The target was a DUF305 domain-containing protein from Streptomyces, and the sequence used may represent just one domain of it. Its site combined helical surfaces, rich in small and hydrophobic side chains, with loops bearing histidines, prolines and an aspartate.

Target sequence: MSEPSPGGLGATDIGWLQLSRAMEEQALALLELAPTHGADAALATWAADLARGQRTDLRTLRGLLTAAGLDGENPHEGHDMPGMVNAGELRALEQARGARFDTLLRAALAEHLAQTRTLATELNRTKGDTRVHRLARRMGERATKAEAGLKAG

Starting sequence of the 65-residue minibinder: MDEEYEKYLEESLEVAEKALEEAKKNGASPEIIRRLEIKVGSLKMELFAHRNGPSRSLKKALEEA

Here is the predicted structure of the unmutated complex.
């Protein structure tokens, strides 16, 4: 009998959850700057809508990881991969205001959303936990819709 | 840069896969095997994300600013 994973999750599901949690935490931190840093009202509304959805997804991500005993530090923090934001980039966004903030936010979230969609699609091609796959579909659909809203301009 | 990070991930994955193989061969505890399996899965997912990810639009925007 193979060893069951904590919470019934396989290694692929856990890998996806950990990476997605890291990405969502970074993206949410950026979105939360929009009310005080940005200039474009339409972008701020877009950011607020996305942030609400991402908070819901983060609660589910964290819940699944906690049930698996993996609610510790983000193993992907500091990694320089597409769709993530390193400390220097976060500082640049925190310091930016107005049109410059909007430009940087659009660039960061376009990258993030594209990667979110790609990872969700890849997970859904595997066999795994129904709860994780449902979350991946929801996150992928949100990313696709948000991408369309970001490009409408 | 991106190629260097991809190589780092590939080498890390190879090391983790070998460690997992050795742990199974040597009868390591289920907990140790589980941790190695998770590490392998995490590295595979990150490598996939790196290879198939979008262009680095934030880095480009920061360089142009």
């Amino acid at each position: 009998m193979s060893e069951p994973s904590p919470g019934g999750l396989g290694a692929t599901d856990i890998g996806w959850l950990q990476l997605s949690r890291a990405m969502e935490e970074q993206a949410l931190a950026l979105l939360e700057l929009a009310p005080t840093h940005g200039a474009d009202a339409a972008l701020a509304t877009w950011a607020a809508d996305l942030a609400r959805g991402q908070r819901t997804d983060l609660r589910t991500l964290r819940g699944l990881l906690t049930a698996a005993g993996l609610d510790g530090e983000n193993p992907h923090e500091g990694h320089d991969m597409p769709g993530m934001v390193n400390a220097g980039e976060l500082r640049a966004l925190e310091q930016a205001r107005g049109a410059r903030f909007d430009t940087l936010l659009r660039a960061a979230l376009a990258e993030h959303l594209a990667q979110t969609r790609t990872l969700a699609t890849e997970l859904n091609r595997t066999k795994g936990d129904t709860r994780v796959h449902r979350l991946a579909r929801r996150m992928g659909e949100r990313a696709t819709k948000a991408e369309a809203g970001l490009k409408a301009g | 840069m991106d190629e260097e990070y991809e190589k780092y991930l590939e080498e890390s994955l190879e090391v983790a896969e070998k460690a997992l193989e050795e742990a199974k061969k040597n009868g390591a505890s289920p907990e140790i095997i589980r941790r190695l399996e998770i590490k392998v899965g995490s590295l595979k997912m990150e490598l996939f994300a790196h290879r198939n990810g979008p262009s680095r639009s934030l880095k480009k925007a920061l360089e142009e600013a």

The binder laid its second helix along the site, then continued through a short loop into a third helix that also met the target. All structures and binding outcomes here came from computer modeling, not from measurement.

The first round made the edit Phe48Ile, and predicted affinity rose. In the binder's second helix, Phe48 had lain against the target's Thr118, Leu119 and Glu122, and isoleucine kept the latter two. Contacts also shifted farther along the helix, where the binder's Glu37 gained a hydrogen bond to the target's Ser5 and Val40 reached the target's Ala11. A more compact hydrophobic group may have let the helix settle differently. This became the working design.

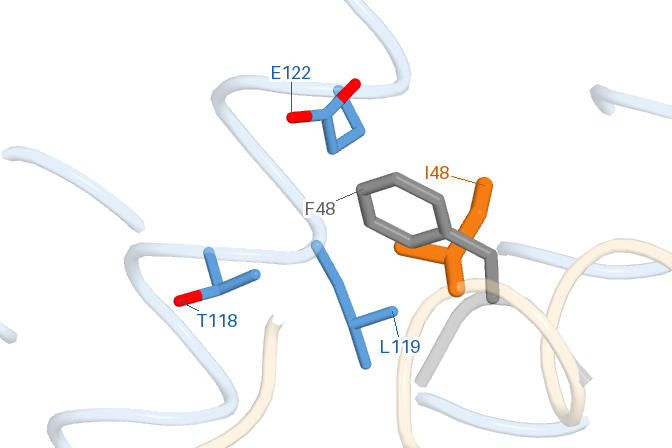
Phe48Ile beside the target's Thr118, Leu119 and Glu122, with the old side chain in gray, the new one in orange and target residues in blue. In every panel, a dashed line is a polar contact in that particular model; the description keeps to bonds found in a majority of the models.

Leu58Pro, in the third helix, was predicted to impair binding. Leucine had nestled among the target's Val85, Glu89, Leu104 and Ala108, while its backbone hydrogen-bonded to Glu111. Proline held no lasting contact, and the binder shifted on the target. It is smaller and has no amide hydrogen to donate, so both the packing and the backbone bond probably suffered. Leu58 stayed.

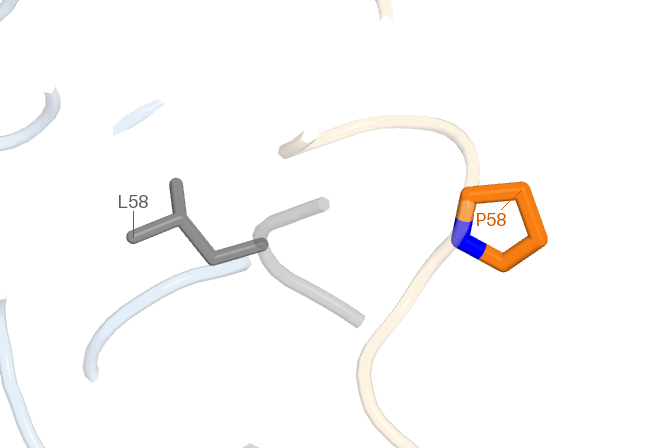
Leu58Pro, with the old binder laid onto the new pose and no target residue near enough to draw.

With Gly41Ala, predicted affinity fell. This glycine in the second helix had only grazed the target's Ala11 and Gly15. The added methyl group packed against Ala11, but the binder's Val40 lost its own contact there and Glu37 lost its bond to Ser5. The helix presumably ran too close to the target to accept even a methyl without adjusting, and glycine was retained.

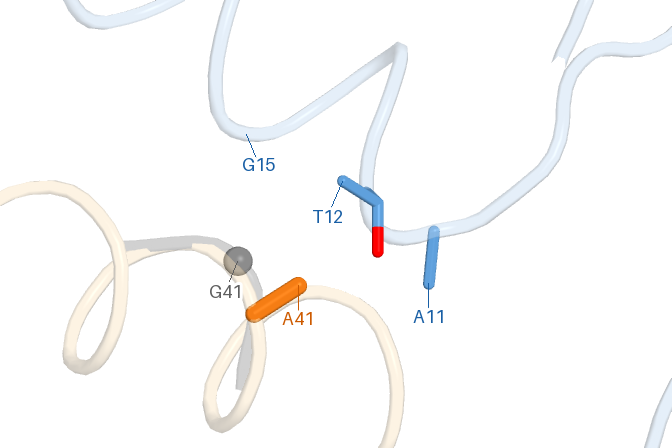
Gly41Ala with the target's Ala11, Thr12 and Gly15.

Ile38Leu, a turn earlier, reduced predicted binding and was dropped. Isoleucine had touched the target's Leu70 and Pro75, whereas leucine touched Ile14 and Leu70. The binder's Ser42 also came away from Pro75, and the Glu37 bond to Ser5 disappeared. Since the side chains are isomers, the difference likely lay in shape, with isoleucine's branch near the backbone fitting this loop better.

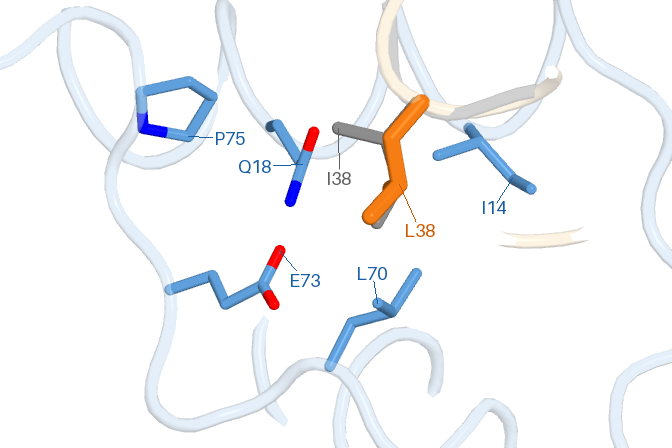
Ile38Leu among the target's Ile14, Gln18, Leu70, Glu73 and Pro75.

The next round tried Ile48Ser, which lowered predicted affinity. Serine hydrogen-bonded to the target's Glu122 but gave up isoleucine's packing against that residue and Leu119. A polar bond that competes with water was apparently a poor exchange for hydrophobic cover. Taken with the phenylalanine result, this suggested a preference for a medium-sized aliphatic group, and Ile48 remained.

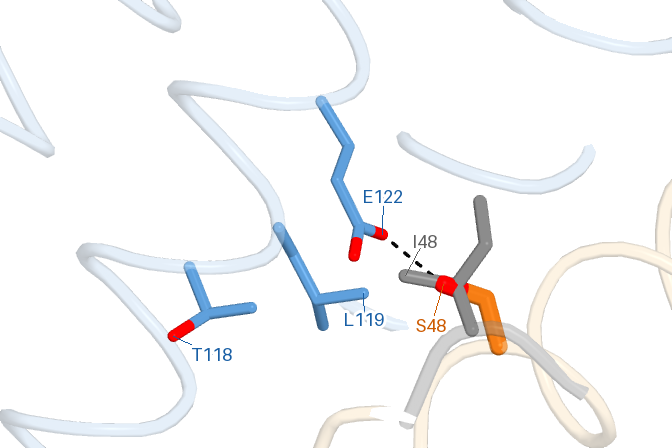
Ile48Ser with the target's Thr118, Leu119 and Glu122.

Predicted binding was reduced by Ala61Met, in the third helix. Alanine had scarcely reached the target's Leu104 and Ala107, and methionine packed against Thr103 and Ala107. However, the binder's Ser57 lost its hydrogen bond to the Ala107 backbone. The longer side chain may have nudged the helix out of position, and it was not kept.

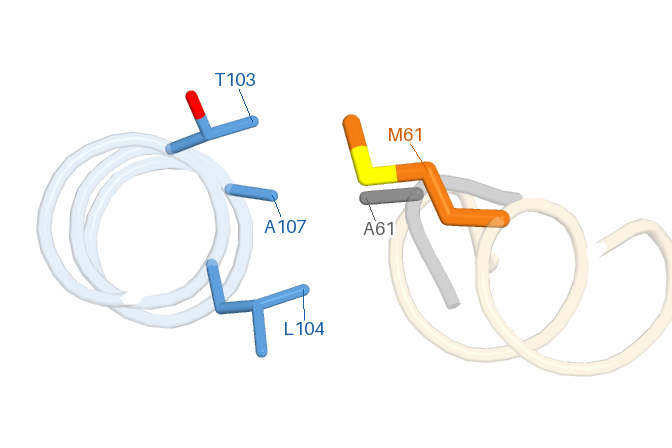
Ala61Met facing the target's Thr103, Leu104 and Ala107.

Ala61Phe, at the same position, made predicted affinity fall sharply. The ring lay on the target's Thr103 and Leu104, but the Ser57 bond broke again, and the binder's Lys59 lost its salt bridge to the target's Glu89. Both results pointed to limited room, with a rigid ring harder to accommodate than a flexible chain. The working design kept alanine.

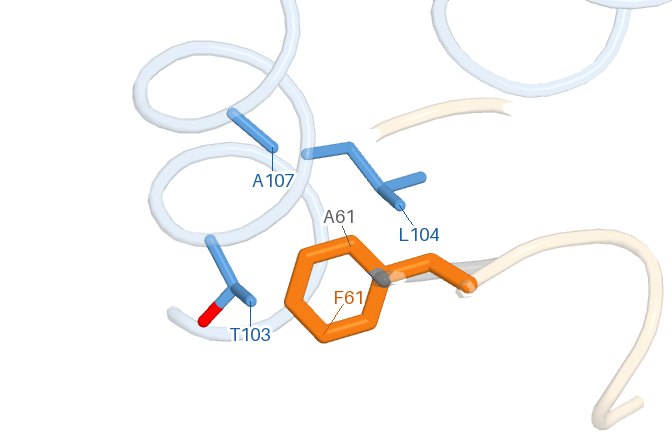
Ala61Phe facing the target's Thr103, Leu104 and Ala107.

In the loop before the third helix, Arg56Phe was predicted to weaken binding. Arginine had formed a salt bridge with the target's Asp80 and rested against Met81 and Pro82. Phenylalanine did neither and merely brushed Ala107 and Glu111, while the binder's Asn52 and Ser57 lost their hydrogen bonds to Glu122 and Ala107. Bulk seemed no substitute for arginine's charge and reach, so the edit was set aside.

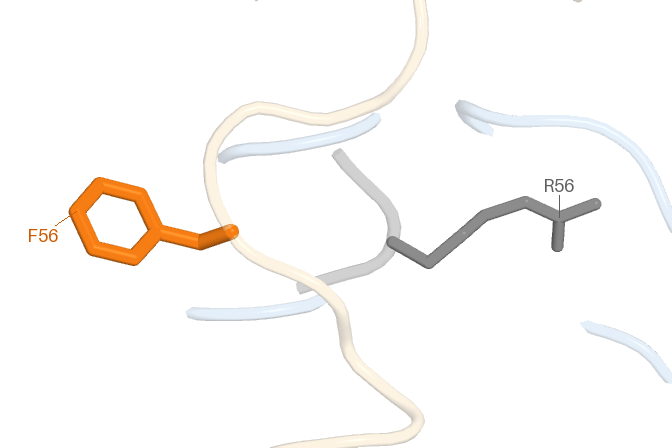
Arg56Phe, with the old binder superposed on the new pose and no target residue close enough to show.

Predicted affinity also fell with Gly53Glu, in the same loop. Glycine had sat at the fringe of the target's Gln115 and Thr118, whereas glutamate packed against Pro82. On either side, the binder's Asn52 lost its bond to Glu122 and Pro54 left the target's Ala114. Glycine permits backbone angles that other residues resist, and the turn may have needed them. It stayed in place.

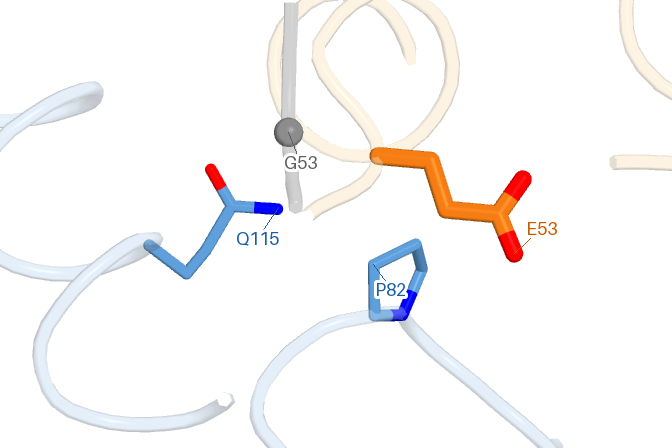
Gly53Glu near the target's Pro82 and Gln115.

Back in the second helix, Ser42Ile reduced predicted binding and went no further. Serine had packed against the target's Pro75, but isoleucine made only glancing contact with Gly15, Gln18 and His76. The binder's Lys44 lost its bond to the target's Thr12, and Glu46 came off Met81. The branched side chain was probably too bulky to sit where serine had.

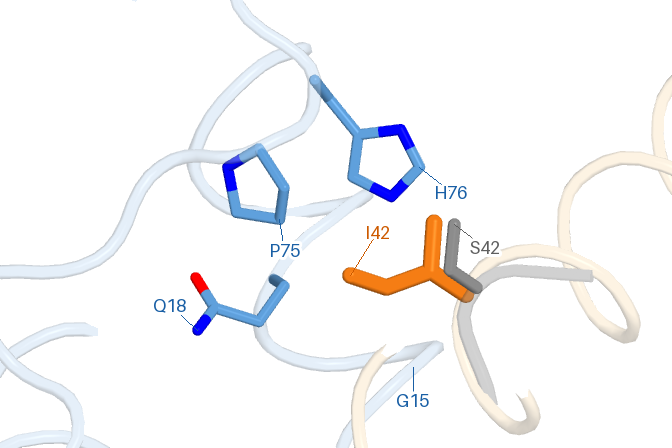
Ser42Ile with the target's Gly15, Gln18, Pro75 and His76.

Ala65Met left predicted binding essentially unchanged. At the binder's C-terminus, alanine had hardly met the target's Arg100, while methionine spread across Arg100, Thr103 and Leu104. Extra packing at a potentially mobile chain end may have been worth little, and the working design stood.

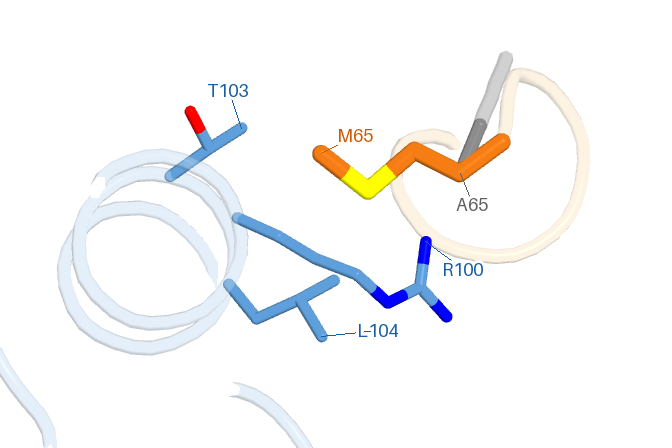
Ala65Met beside the target's Arg100, Thr103 and Leu104.

Gly53His brought a large fall in predicted affinity. Histidine traded glycine's faint contacts for an equally faint one with the target's Pro82. The binder's Asn52 again lost its bond to Glu122, and Pro54 left Gln115. That such different replacements both disturbed their neighbors supported the idea that the turn needed glycine, which was kept.

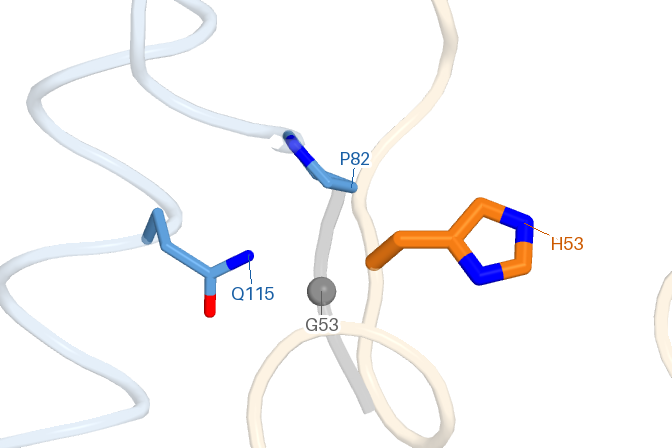
Gly53His near the target's Pro82 and Gln115.

Arg56Ala was predicted to impair binding and was not adopted. The salt bridge to the target's Asp80 and the packing on Met81 and Pro82 vanished, leaving only a light touch on Glu111. The binder's Asn52 and Ser57 lost their hydrogen bonds, as they had with phenylalanine. With small and large replacements behaving alike, arginine appeared to help hold the whole loop in position.

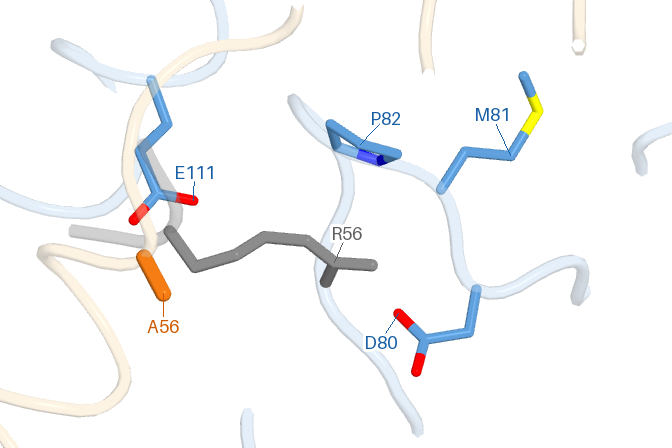
Arg56Ala with the target's Asp80, Met81, Pro82 and Glu111.

With Ala49Glu, in the second helix, predicted affinity stayed about level. Alanine had hydrogen-bonded through its backbone to the target's Gln115. Glutamate also bonded to Gln115 and packed against it, Leu19, Met81 and Pro82. The cost of placing a charge among hydrophobic groups, along with the lost bond from the binder's Asn52 to Glu122, may have canceled the gain. Ala49 was retained.

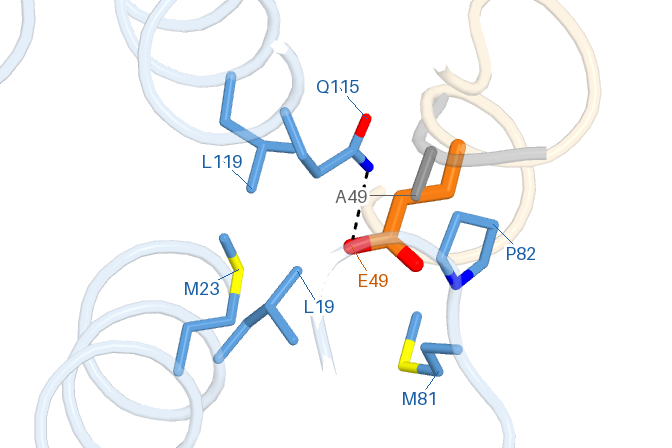
Ala49Glu among the target's Leu19, Met23, Met81, Pro82, Gln115 and Leu119.

Glu46Phe, a turn away, made little difference to predicted binding. Glutamate had rested on the target's Met81, and the ring extended that contact to His76 and His79, plausible partners for an aromatic group. Losses elsewhere, of the binder's Ser42 from Pro75 and Asn52 from Glu122, perhaps offset this. The edit was not carried forward.

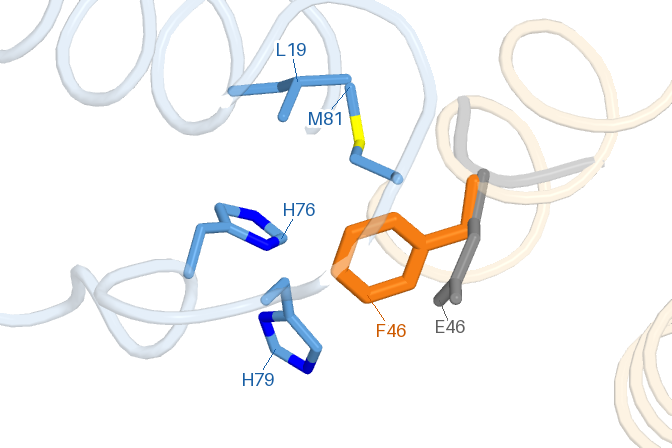
Glu46Phe with the target's Leu19, His76, His79 and Met81.

For Lys44Met, in the same helix, predicted binding was effectively unchanged. Lysine's hydrogen bond to the target's Thr12 gave way to methionine packing on the same residue. Threonine offers both a hydroxyl and a methyl group, so either partner may have served. The working design kept lysine.

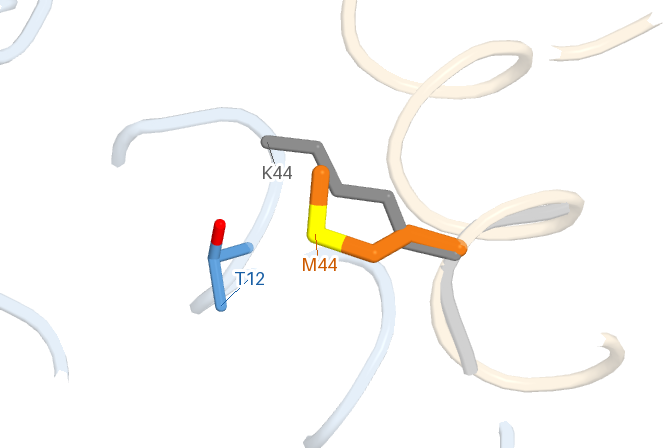
Lys44Met next to the target's Thr12.

Ser57Asp, at the start of the third helix, lowered predicted affinity. Aspartate preserved the packing on the target's Ala107 and the backbone bond to Glu111, but lost serine's hydrogen bond to the Ala107 backbone. A carboxylate cannot donate to a carbonyl as a hydroxyl can, and its charge may also have been unwelcome beside Glu111. Serine stayed.

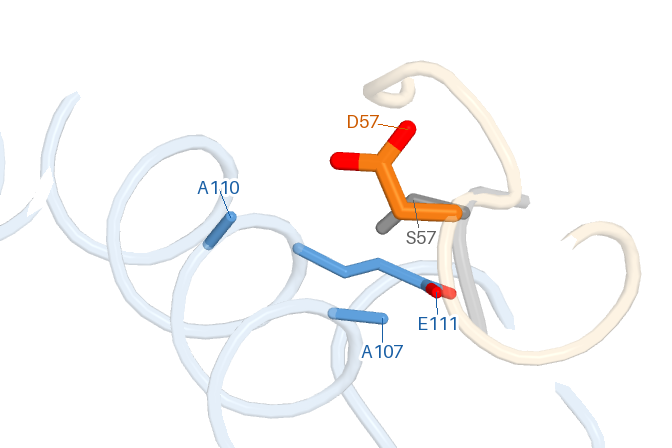
Ser57Asp with the target's Ala107, Ala110 and Glu111.

Ser42Ala improved predicted binding. Alanine packed against the target's Pro75 just as serine had, and the binder's Ile38 gained contact with the target's Glu73. Serine had shown no hydrogen bond to the target in the working design, so its hydroxyl was probably dispensable, and alanine favors a helix more strongly. Unlike isoleucine, it added no bulk. The edit was kept.

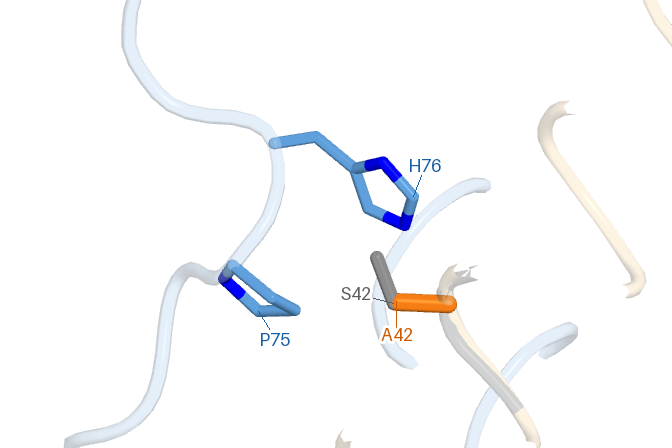
Ser42Ala beside the target's Pro75 and His76.

The best design overall therefore carried Phe48Ile and Ser42Ala. Its predicted binding was far better than that of the starting design, and its interface was modeled with confidence.

Final sequence: MDEEYEKYLEESLEVAEKALEEAKKNGASPEIIRRLEIKVGALKMELIAHRNGPSRSLKKALEEA

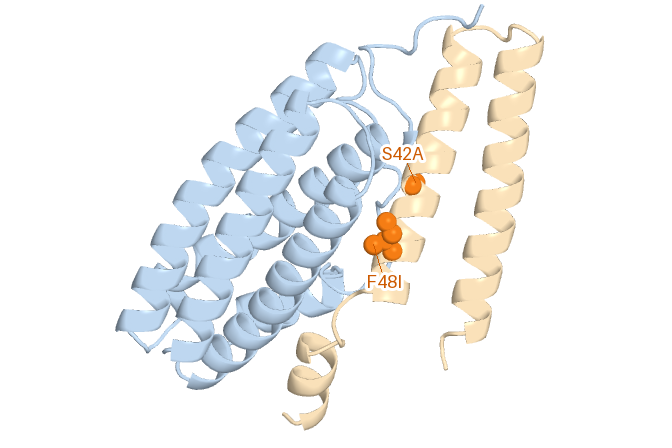
The whole final complex, with the target in pale blue, the binder in pale orange and the side chains that differ from the start as orange spheres.

For this target, the predictions favor a close-lying second helix with compact side chains: isoleucine at binder position 38 against the target's Leu70, glycine at 41, alanine at 42 against Pro75, and isoleucine at 48 over Leu119 and Glu122. The binder's Met45 also sat on the target's Gly15, Trp16 and Leu19, and its Pro54 between Pro82 and the helix bearing Gln115, though neither was varied.

In the loop and third helix, they favor glycine at binder position 53, arginine at 56 for the target's Asp80, serine at 57 to bond with the Ala107 backbone, leucine at 58 for the patch around Val85 and Leu104, and alanine at 61. The binder's Lys59, also untested, paired with the target's Asp80 and Glu89. Binder positions 44, 46, 49 and 65 each tolerated the replacement tried, without predicted benefit. The models argue against added bulk at 41, 42, 53 and 61, an aromatic or small polar group at 48, loss of the arginine at 56, an acid at 57 and proline at 58. Extra contacts alone did not raise predicted affinity, and a side chain that gained them often cost its neighbors theirs.